The target, an Acinetobacter CinA family protein: MLQQCCQLLEDRLLKVAFIESASSGYLTSQFSIHKNSGADILLGGLVSYDPSIKISVLKVDPKLIETYTAESPQVTEEMCRLGQTLFQQADIVVSCTGLLKPGGSETTEKPVGTFFYSIYYKNNFYNFRRVLRGPAFL

The starting 88-residue minibinder: QQRKWFELEDVSPYTLRVTKYHEDPGDKLAPVDIPLDDDYAEIYKLARSDGSESAALQRILYSFLVILRIFLREIVGIEEEEEEAARQ

Modelled complex:
């Protein structure tokens, strides 16, 4: 699957940048090591792990985080929008947030294992929510 | 500028259910079931038994890869076909 995605990006001459949080740069690293010429499809990434990096580096409005939490579709889309201004040469910008452990912002509607992705492409945002199940997401 | 919203549900190791919302998360459309590859099914099965942080990262990656493949085929691919048809 990773090879298929890289091939589709390469065939279309699309460059991607990642704005990661709980994924800790894992998406960026997997795209970089998979191909002989990762520079063909991977522009770069930012690991916005601590909420302060979302504010200080990406310039996310602290009020948005206060209103929705850092792990939310609203903050994930905003990270993607601001990430595009940071990585202007990218054709595609991807952001993600999510909940790996209890003791954060989880609710019955947003349980541990909930992840949000946002994709920016040609002035549009494509937002995704899913709940990952299993022992890794207590 | 448009904003599109999707919810994804793993129905089985081989089937992903996609629910598309019309610009607002409250406006739900009929779900579509998408078949998944054997390599996704292997990661899904492994994640059921492995509680490590490494398994969690692999699940996060593969959940994204499914999204990206759908996006590249269904959204980017359709736009390229429409642009090519317009060029004649």
């Amino acid at each position: 699957m990773l090879q298929q995605c890289c091939q589709l990006l390469e065939d279309r001459l699309l460059k991607v940048a990642f704005i990661e949080s709980a994924s800790s740069g894992y998406l960026t690293s997997q795209f970089s090591i998979h191909k002989n010429s990762g520079a063909d499809i991977l522009l770069g990434g930012l690991v916005s792990y601590d909420p302060s990096i979302k504010i200080s580096v990406l310039k996310v409005d602290p009020k948005l985080i206060e209103t929705y939490t850092a792990e939310s579709p609203q903050v994930t889309e905003e990270m993607c929008r601001l990430g595009q201004t940071l990585f202007q040469q990218a054709d595609i910008v991807v952001s993600c947030t999510g909940l790996l452990k209890p003791g954060g912002s989880e609710t019955t509607e947003k349980p541990v294992g909930t992840f949000f992705y946002s994709i920016y492409y040609k002035n549009n945002f494509y937002n995704f929510r899913r709940v990952l199940r299993g022992p890794a997401f207590l | 500028q448009q904003r599109k919203w999707f919810e994804l549900e793993d129905v089985s190791p081989y089937t992903l259910r996609v629910t598309k919302y019309h610009e607002d998360p409250g406006d739900k459309l009929a779900p579509v079931d998408i078949p998944l590859d054997d390599d996704y099914a292997e990661i899904y099965k492994l994640a059921r038994s492995d509680g490590s942080e490494s398994a969690a990262l692999q699940r996060i990656l593969y959940s994204f890869l499914v999204i990206l493949r759908i996006f590249l085929r269904e959204i980017v691919g359709i736009e390229e076909e429409e642009e090519e048809a317009a060029r004649q």

The binder's first strand pairs with the target strand running from N124 to R130, while its second helix lies across a largely hydrophobic surface that includes target L27, F31 and Y117. All structures and mutation effects here are computed predictions, not measurements.

Each step mutates the baseline, the best binder so far, and is carried forward only if predicted affinity rises.

## Step 1: V76→I

Binder V76, on the second helix, rests against target Y121. What does V76→I do?

Predicted affinity is about the same. Isoleucine keeps that contact and also reaches target R12, but the extra carbon seems to add little.

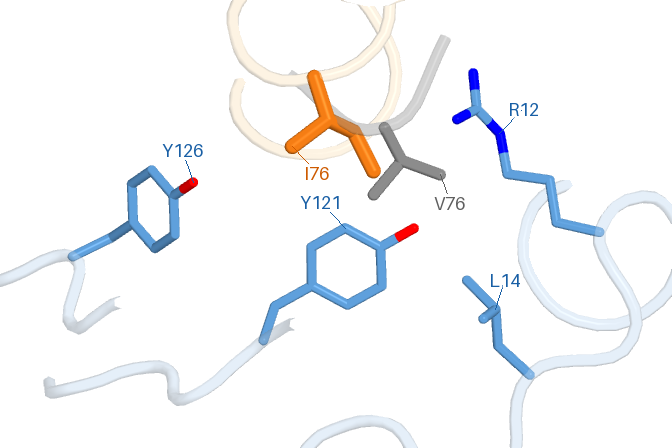
V76→I near target R12 and Y121, with the old side chain gray, the new one orange and target residues blue. These views use one predicted model apiece and draw its polar contacts as dashes; the text goes by what most predictions agree on, which may be fewer bonds.

## Step 2: F6→M/L8→Y

On the binder's first strand, F6 touches target Y126 and F128, and L8 touches target R130. How does F6→M/L8→Y fare?

The pair lowers predicted affinity. The strands stay paired and the tyrosine adds target F128, but methionine misses Y126. Losing the aromatic ring may matter, though this step cannot separate the mutations.

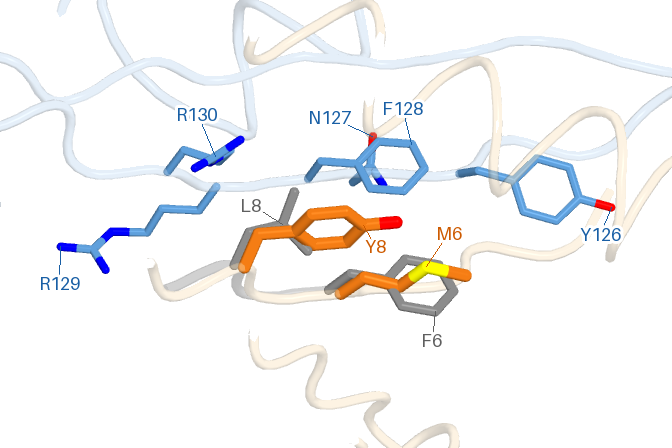
F6→M/L8→Y beside target Y126, F128 and R130.

## Step 3: L57→R

Early in the second helix, binder L57 meets target S23 and Y26. What follows from L57→R?

Little changes in predicted affinity. Arginine keeps only Y26, and a new hydrogen bond from binder Q58 to that tyrosine may help compensate.

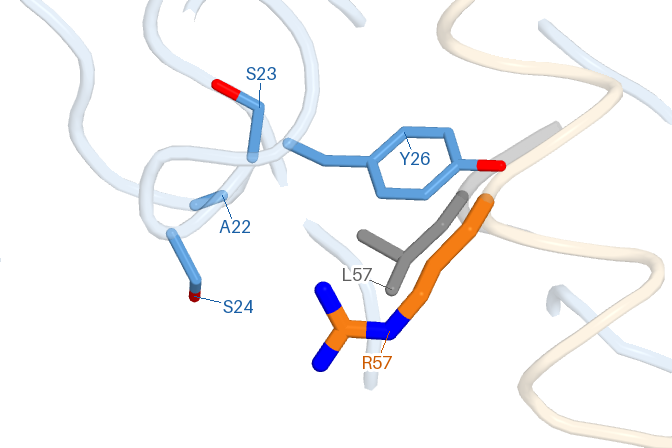
L57→R near target S23 and Y26.

## Step 4: F6→N

The ring of binder F6 lies against target Y126 and F128. What happens with F6→N?

Predicted affinity is lower. Asparagine keeps F128 and hydrogen-bonds to the backbone of target N127, but loses Y126. A small polar group probably cannot replace a ring among these aromatic neighbors.

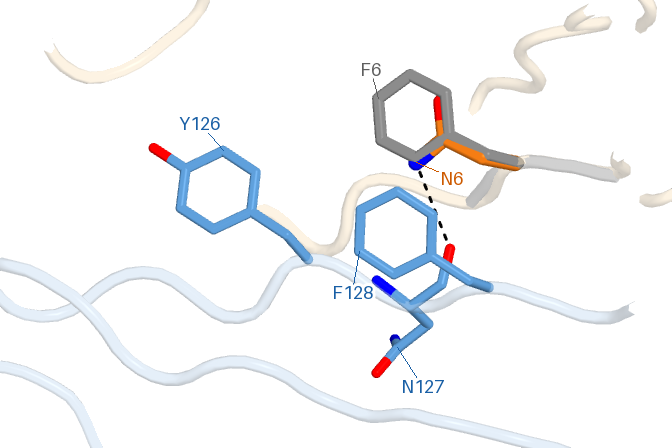
F6→N beside target Y126, N127 and F128.

## Step 5: V66→Q

Binder V66, midway along the second helix, touches target M1. How does V66→Q compare?

Predicted affinity holds steady. Glutamine retains M1 and hydrogen-bonds to target R130, while binder Y40 loses its own bond to R130, suggesting an even trade.

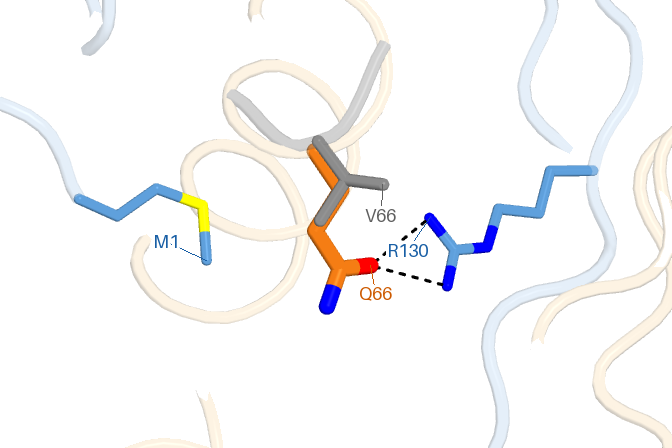
V66→Q with target M1 and R130.

## Step 6: L57→H

Binder L57 contacts target S23 and Y26. What comes of placing a ring there with L57→H?

The result is similar predicted affinity. Like arginine, histidine keeps Y26 and gives up S23, so the serine contact appears dispensable.

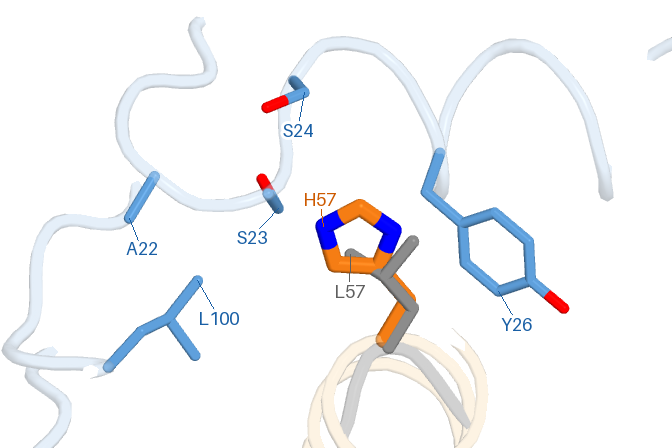
L57→H near target S23, Y26 and L100.

## Step 7: Y62→T

Binder Y62, on the second helix, only grazes target M1. What is the effect of Y62→T?

Predicted affinity hardly moves. Threonine makes no lasting target contact, and the ring probably contributes little to begin with.

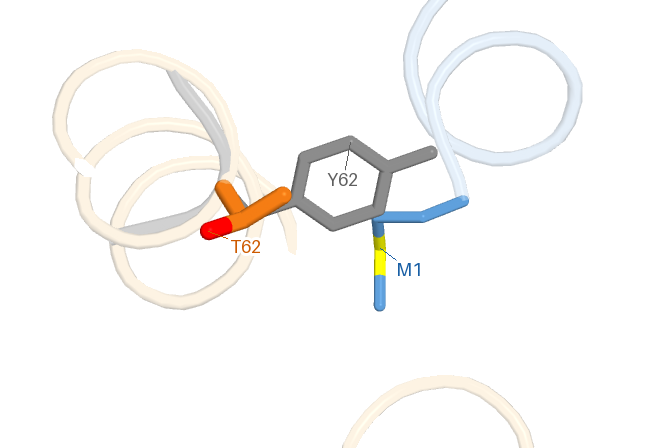
Y62→T near target M1.

## Step 8: K4→Y/A30→S

Binder K4 pairs through its backbone with target F125 and N127 and leans on Y126. Binder A30, in a loop, has no stable target contact. What does K4→Y/A30→S do?

It leaves predicted affinity about level. Tyrosine adds target N124, and serine stays clear of the interface. The preserved backbone pairing probably matters more than the side chain at position 4.

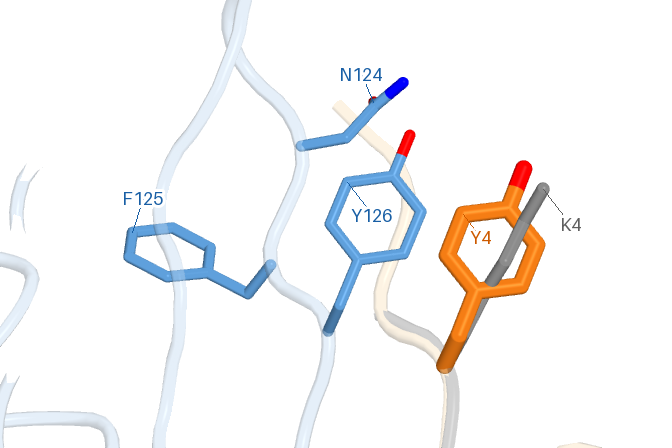
K4→Y beside target N124, F125 and Y126.

## Step 9: D10→Y

Binder D10, on the first strand, forms a salt bridge with target R130. How does D10→Y fare?

Predicted affinity falls. Tyrosine lies against R130 but cannot balance its charge, the likely cost. Binder Y40 also loses its hydrogen bond to that arginine.

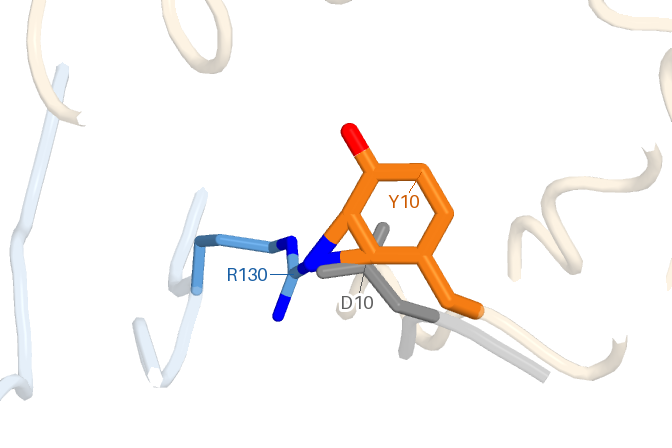
D10→Y beside target R130.

## Step 10: R48→Q

Binder R48, on the first helix, just brushes target P135. What happens with R48→Q?

Predicted affinity is higher, and this becomes the baseline. Glutamine only skims target R133 and P135. Binder I60 gains target F137, while binder R59 loses a hydrogen bond to the R133 backbone. These contacts offer no clear explanation, though removing a positive charge near an arginine-rich stretch may help.

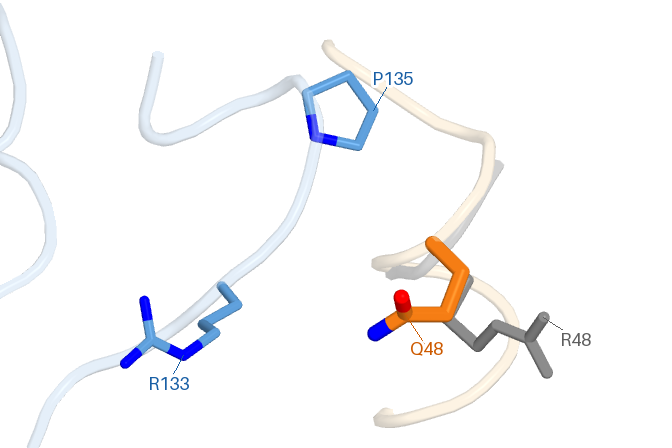
R48→Q near target R133 and P135.

## Step 11: E80→Y

Late in the second helix, binder E80 makes a salt bridge with target R12. What follows from E80→Y?

Predicted affinity is essentially unchanged, although tyrosine finds no steady partner. This peripheral salt bridge seems less valuable than the one made by binder D10.

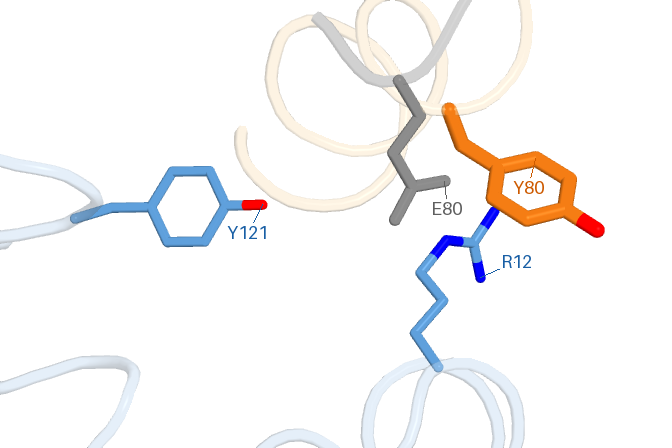
E80→Y near target R12 and Y121.

## Step 12: I67→S/L72→F

On the binder's second helix, I67 touches target Y117 and F128, and L72 touches target L8 and L9. How does I67→S/L72→F compare?

Together they raise predicted affinity and join R48→Q in the baseline. Phenylalanine keeps both leucines and extends to target R12 and L14. Serine retains only F128, which binder I70 now also meets. Fuller packing by the ring is a plausible reason, but neither mutation is tested alone.

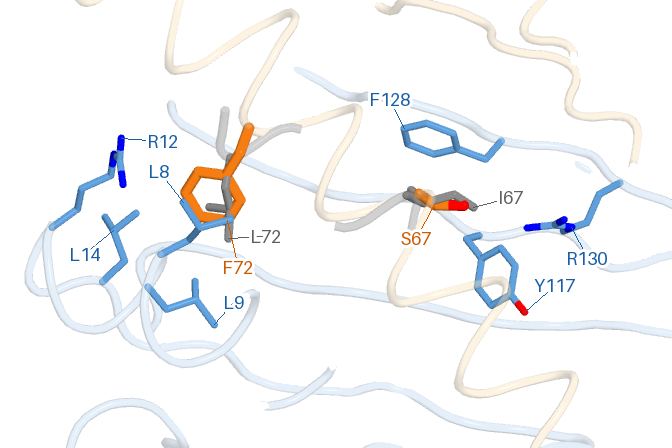
I67→S/L72→F among target L8, L9, R12, L14, Y117 and F128.

## Step 13: S63→N

Binder S63, on the second helix, hydrogen-bonds to target Y117 and, through its backbone, to target R130. What does S63→N do?

Predicted affinity drops. Asparagine keeps the Y117 bond and reaches target L132, but the backbone bond to R130 disappears, and binder D37 and D39 lose target M1. The larger side chain may shift how the binder sits.

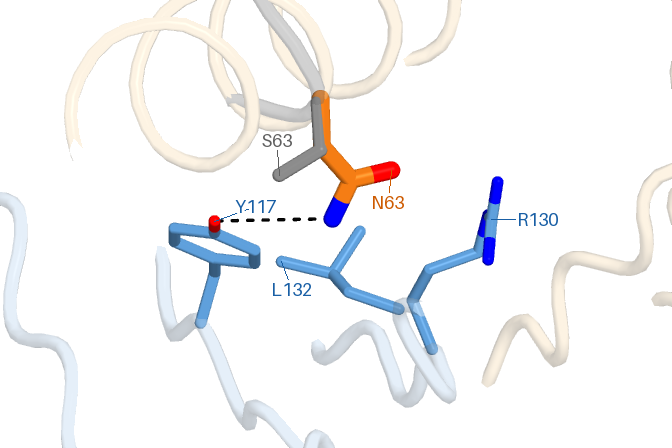
S63→N among target Y117, R130 and L132.

## Step 14: I75→L

Binder I75, on the second helix, sits against target Y126. What is the effect of I75→L?

No real difference in predicted affinity emerges. Leucine meets target Y121 instead, apparently exchanging one aromatic partner for a comparable one.

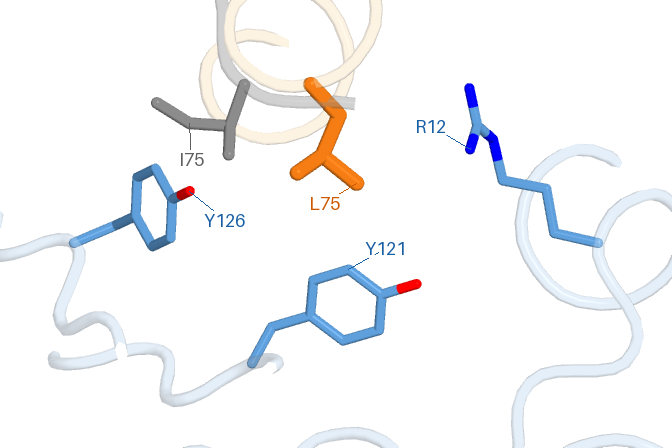
I75→L near target Y121 and Y126.

## Step 15: K4→Q

Binder K4 pairs with the backbone of target F125 and N127 and touches Y126. How does K4→Q fare?

Predicted affinity stays near the baseline. Glutamine preserves all these contacts, suggesting that the lysine's charge is unnecessary.

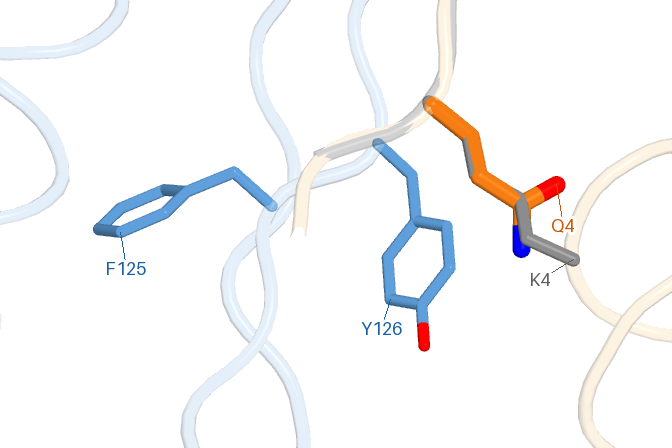
K4→Q beside target F125 and Y126.

## Step 16: L16→W/V76→R

Binder L16, on the second strand, scarcely reaches target R130, while binder V76 now contacts target R12 and Y121. What comes of L16→W/V76→R?

The outcome is lower predicted affinity. Tryptophan settles against R130, but the new arginine loses Y121 and only grazes R12. Lost packing and charge repulsion could be responsible, as could the tryptophan's bulk.

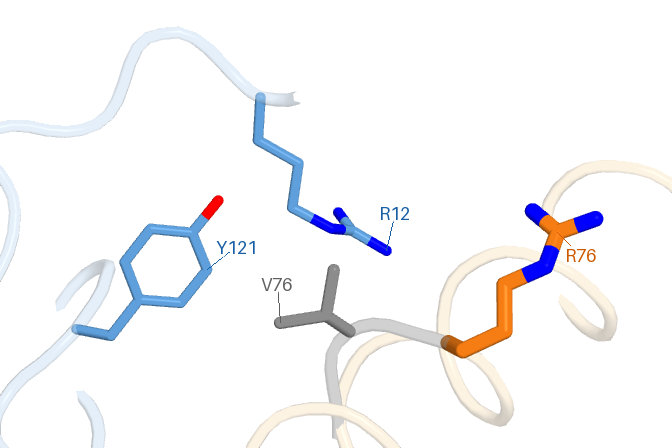
V76→R near target R12 and Y121.

## Step 17: W5→S/L8→V

On the first strand, binder W5 covers target P73 and N127, and binder L8 now meets target F128 and R130. What happens with W5→S/L8→V?

Predicted affinity declines. Serine loses P73 and only brushes N127, while valine keeps R130 but loses F128. Both shed nonpolar surface, so either or both may account for the result.

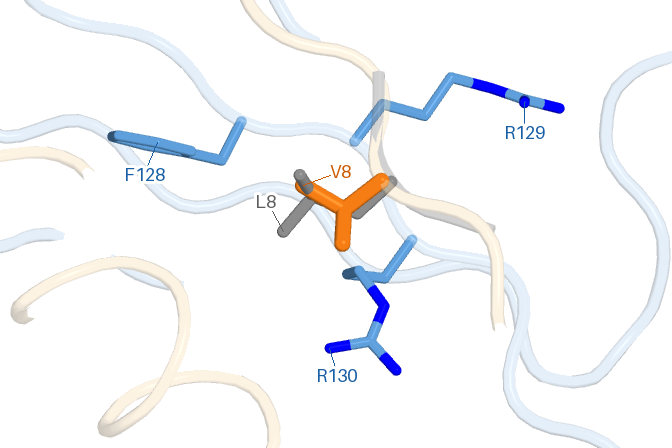
L8→V beside target F128, R129 and R130.

## Step 18: D39→E/S63→N

Binder D39, on the first helix, hydrogen-bonds to the backbone of target M1, and binder S63 bonds to target Y117 and R130. How does D39→E/S63→N compare?

Predicted affinity comes out lower. Glutamate hardly contacts M1. Asparagine bonds to Y117 and R130 through its side chain but again lacks the backbone bond. Since S63→N alone lowers predicted affinity, it may suffice to explain this result.

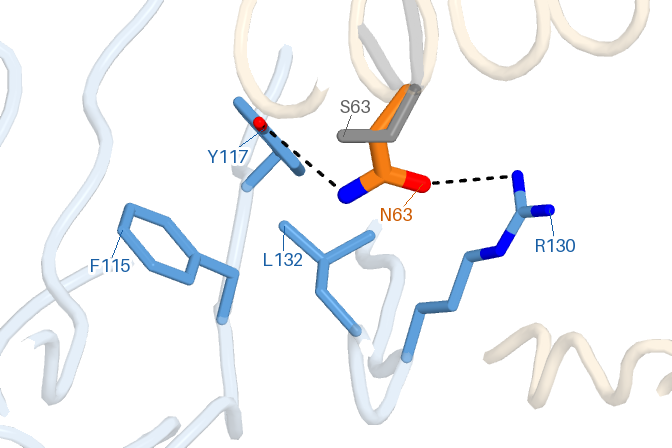
S63→N among target Y117, R130 and L132.

## The final design

The best design carries R48→Q/I67→S/L72→F. Its predicted affinity is far higher than the starting binder's, and its interface is modelled with confidence.

Its sequence: QQRKWFELEDVSPYTLRVTKYHEDPGDKLAPVDIPLDDDYAEIYKLAQSDGSESAALQRILYSFLVSLRIFFREIVGIEEEEEEAARQ

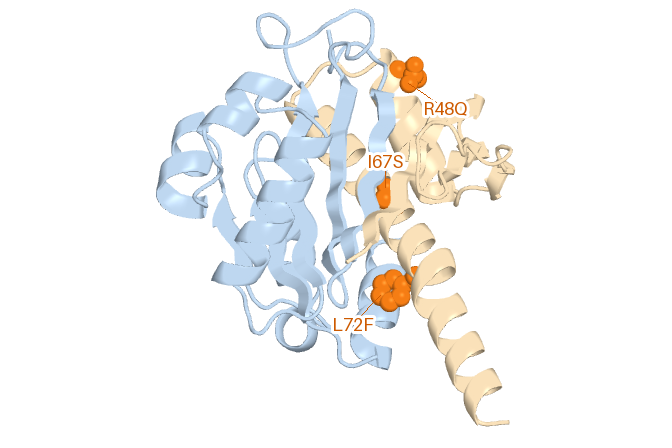
The final complex, with the target pale blue, the binder pale orange and the mutated side chains as orange spheres.

## What this target wants

The predictions favor a binder strand paired with target F125, N127 and R129. It does best with an aromatic ring at binder position 6, an acidic residue at 10 facing target R130, and probably substantial nonpolar side chains at 5 and 8.

On the second helix, binder I60, L61, F64, L65, L68 and F71 form the modelled hydrophobic core of the interface, though no step tests them. The predictions prefer phenylalanine at 72 together with serine at 67, a small serine at 63 and, on the first helix, neutral glutamine over arginine at 48. Binder positions 4, 57, 62, 66, 75 and 80 tolerate the replacements tried, and 76 accepts valine or isoleucine.

The predictions argue against removing the ring at 6 or the charge at 10, placing asparagine at 63, shrinking 5 and 8 together, or combining tryptophan at 16 with arginine at 76.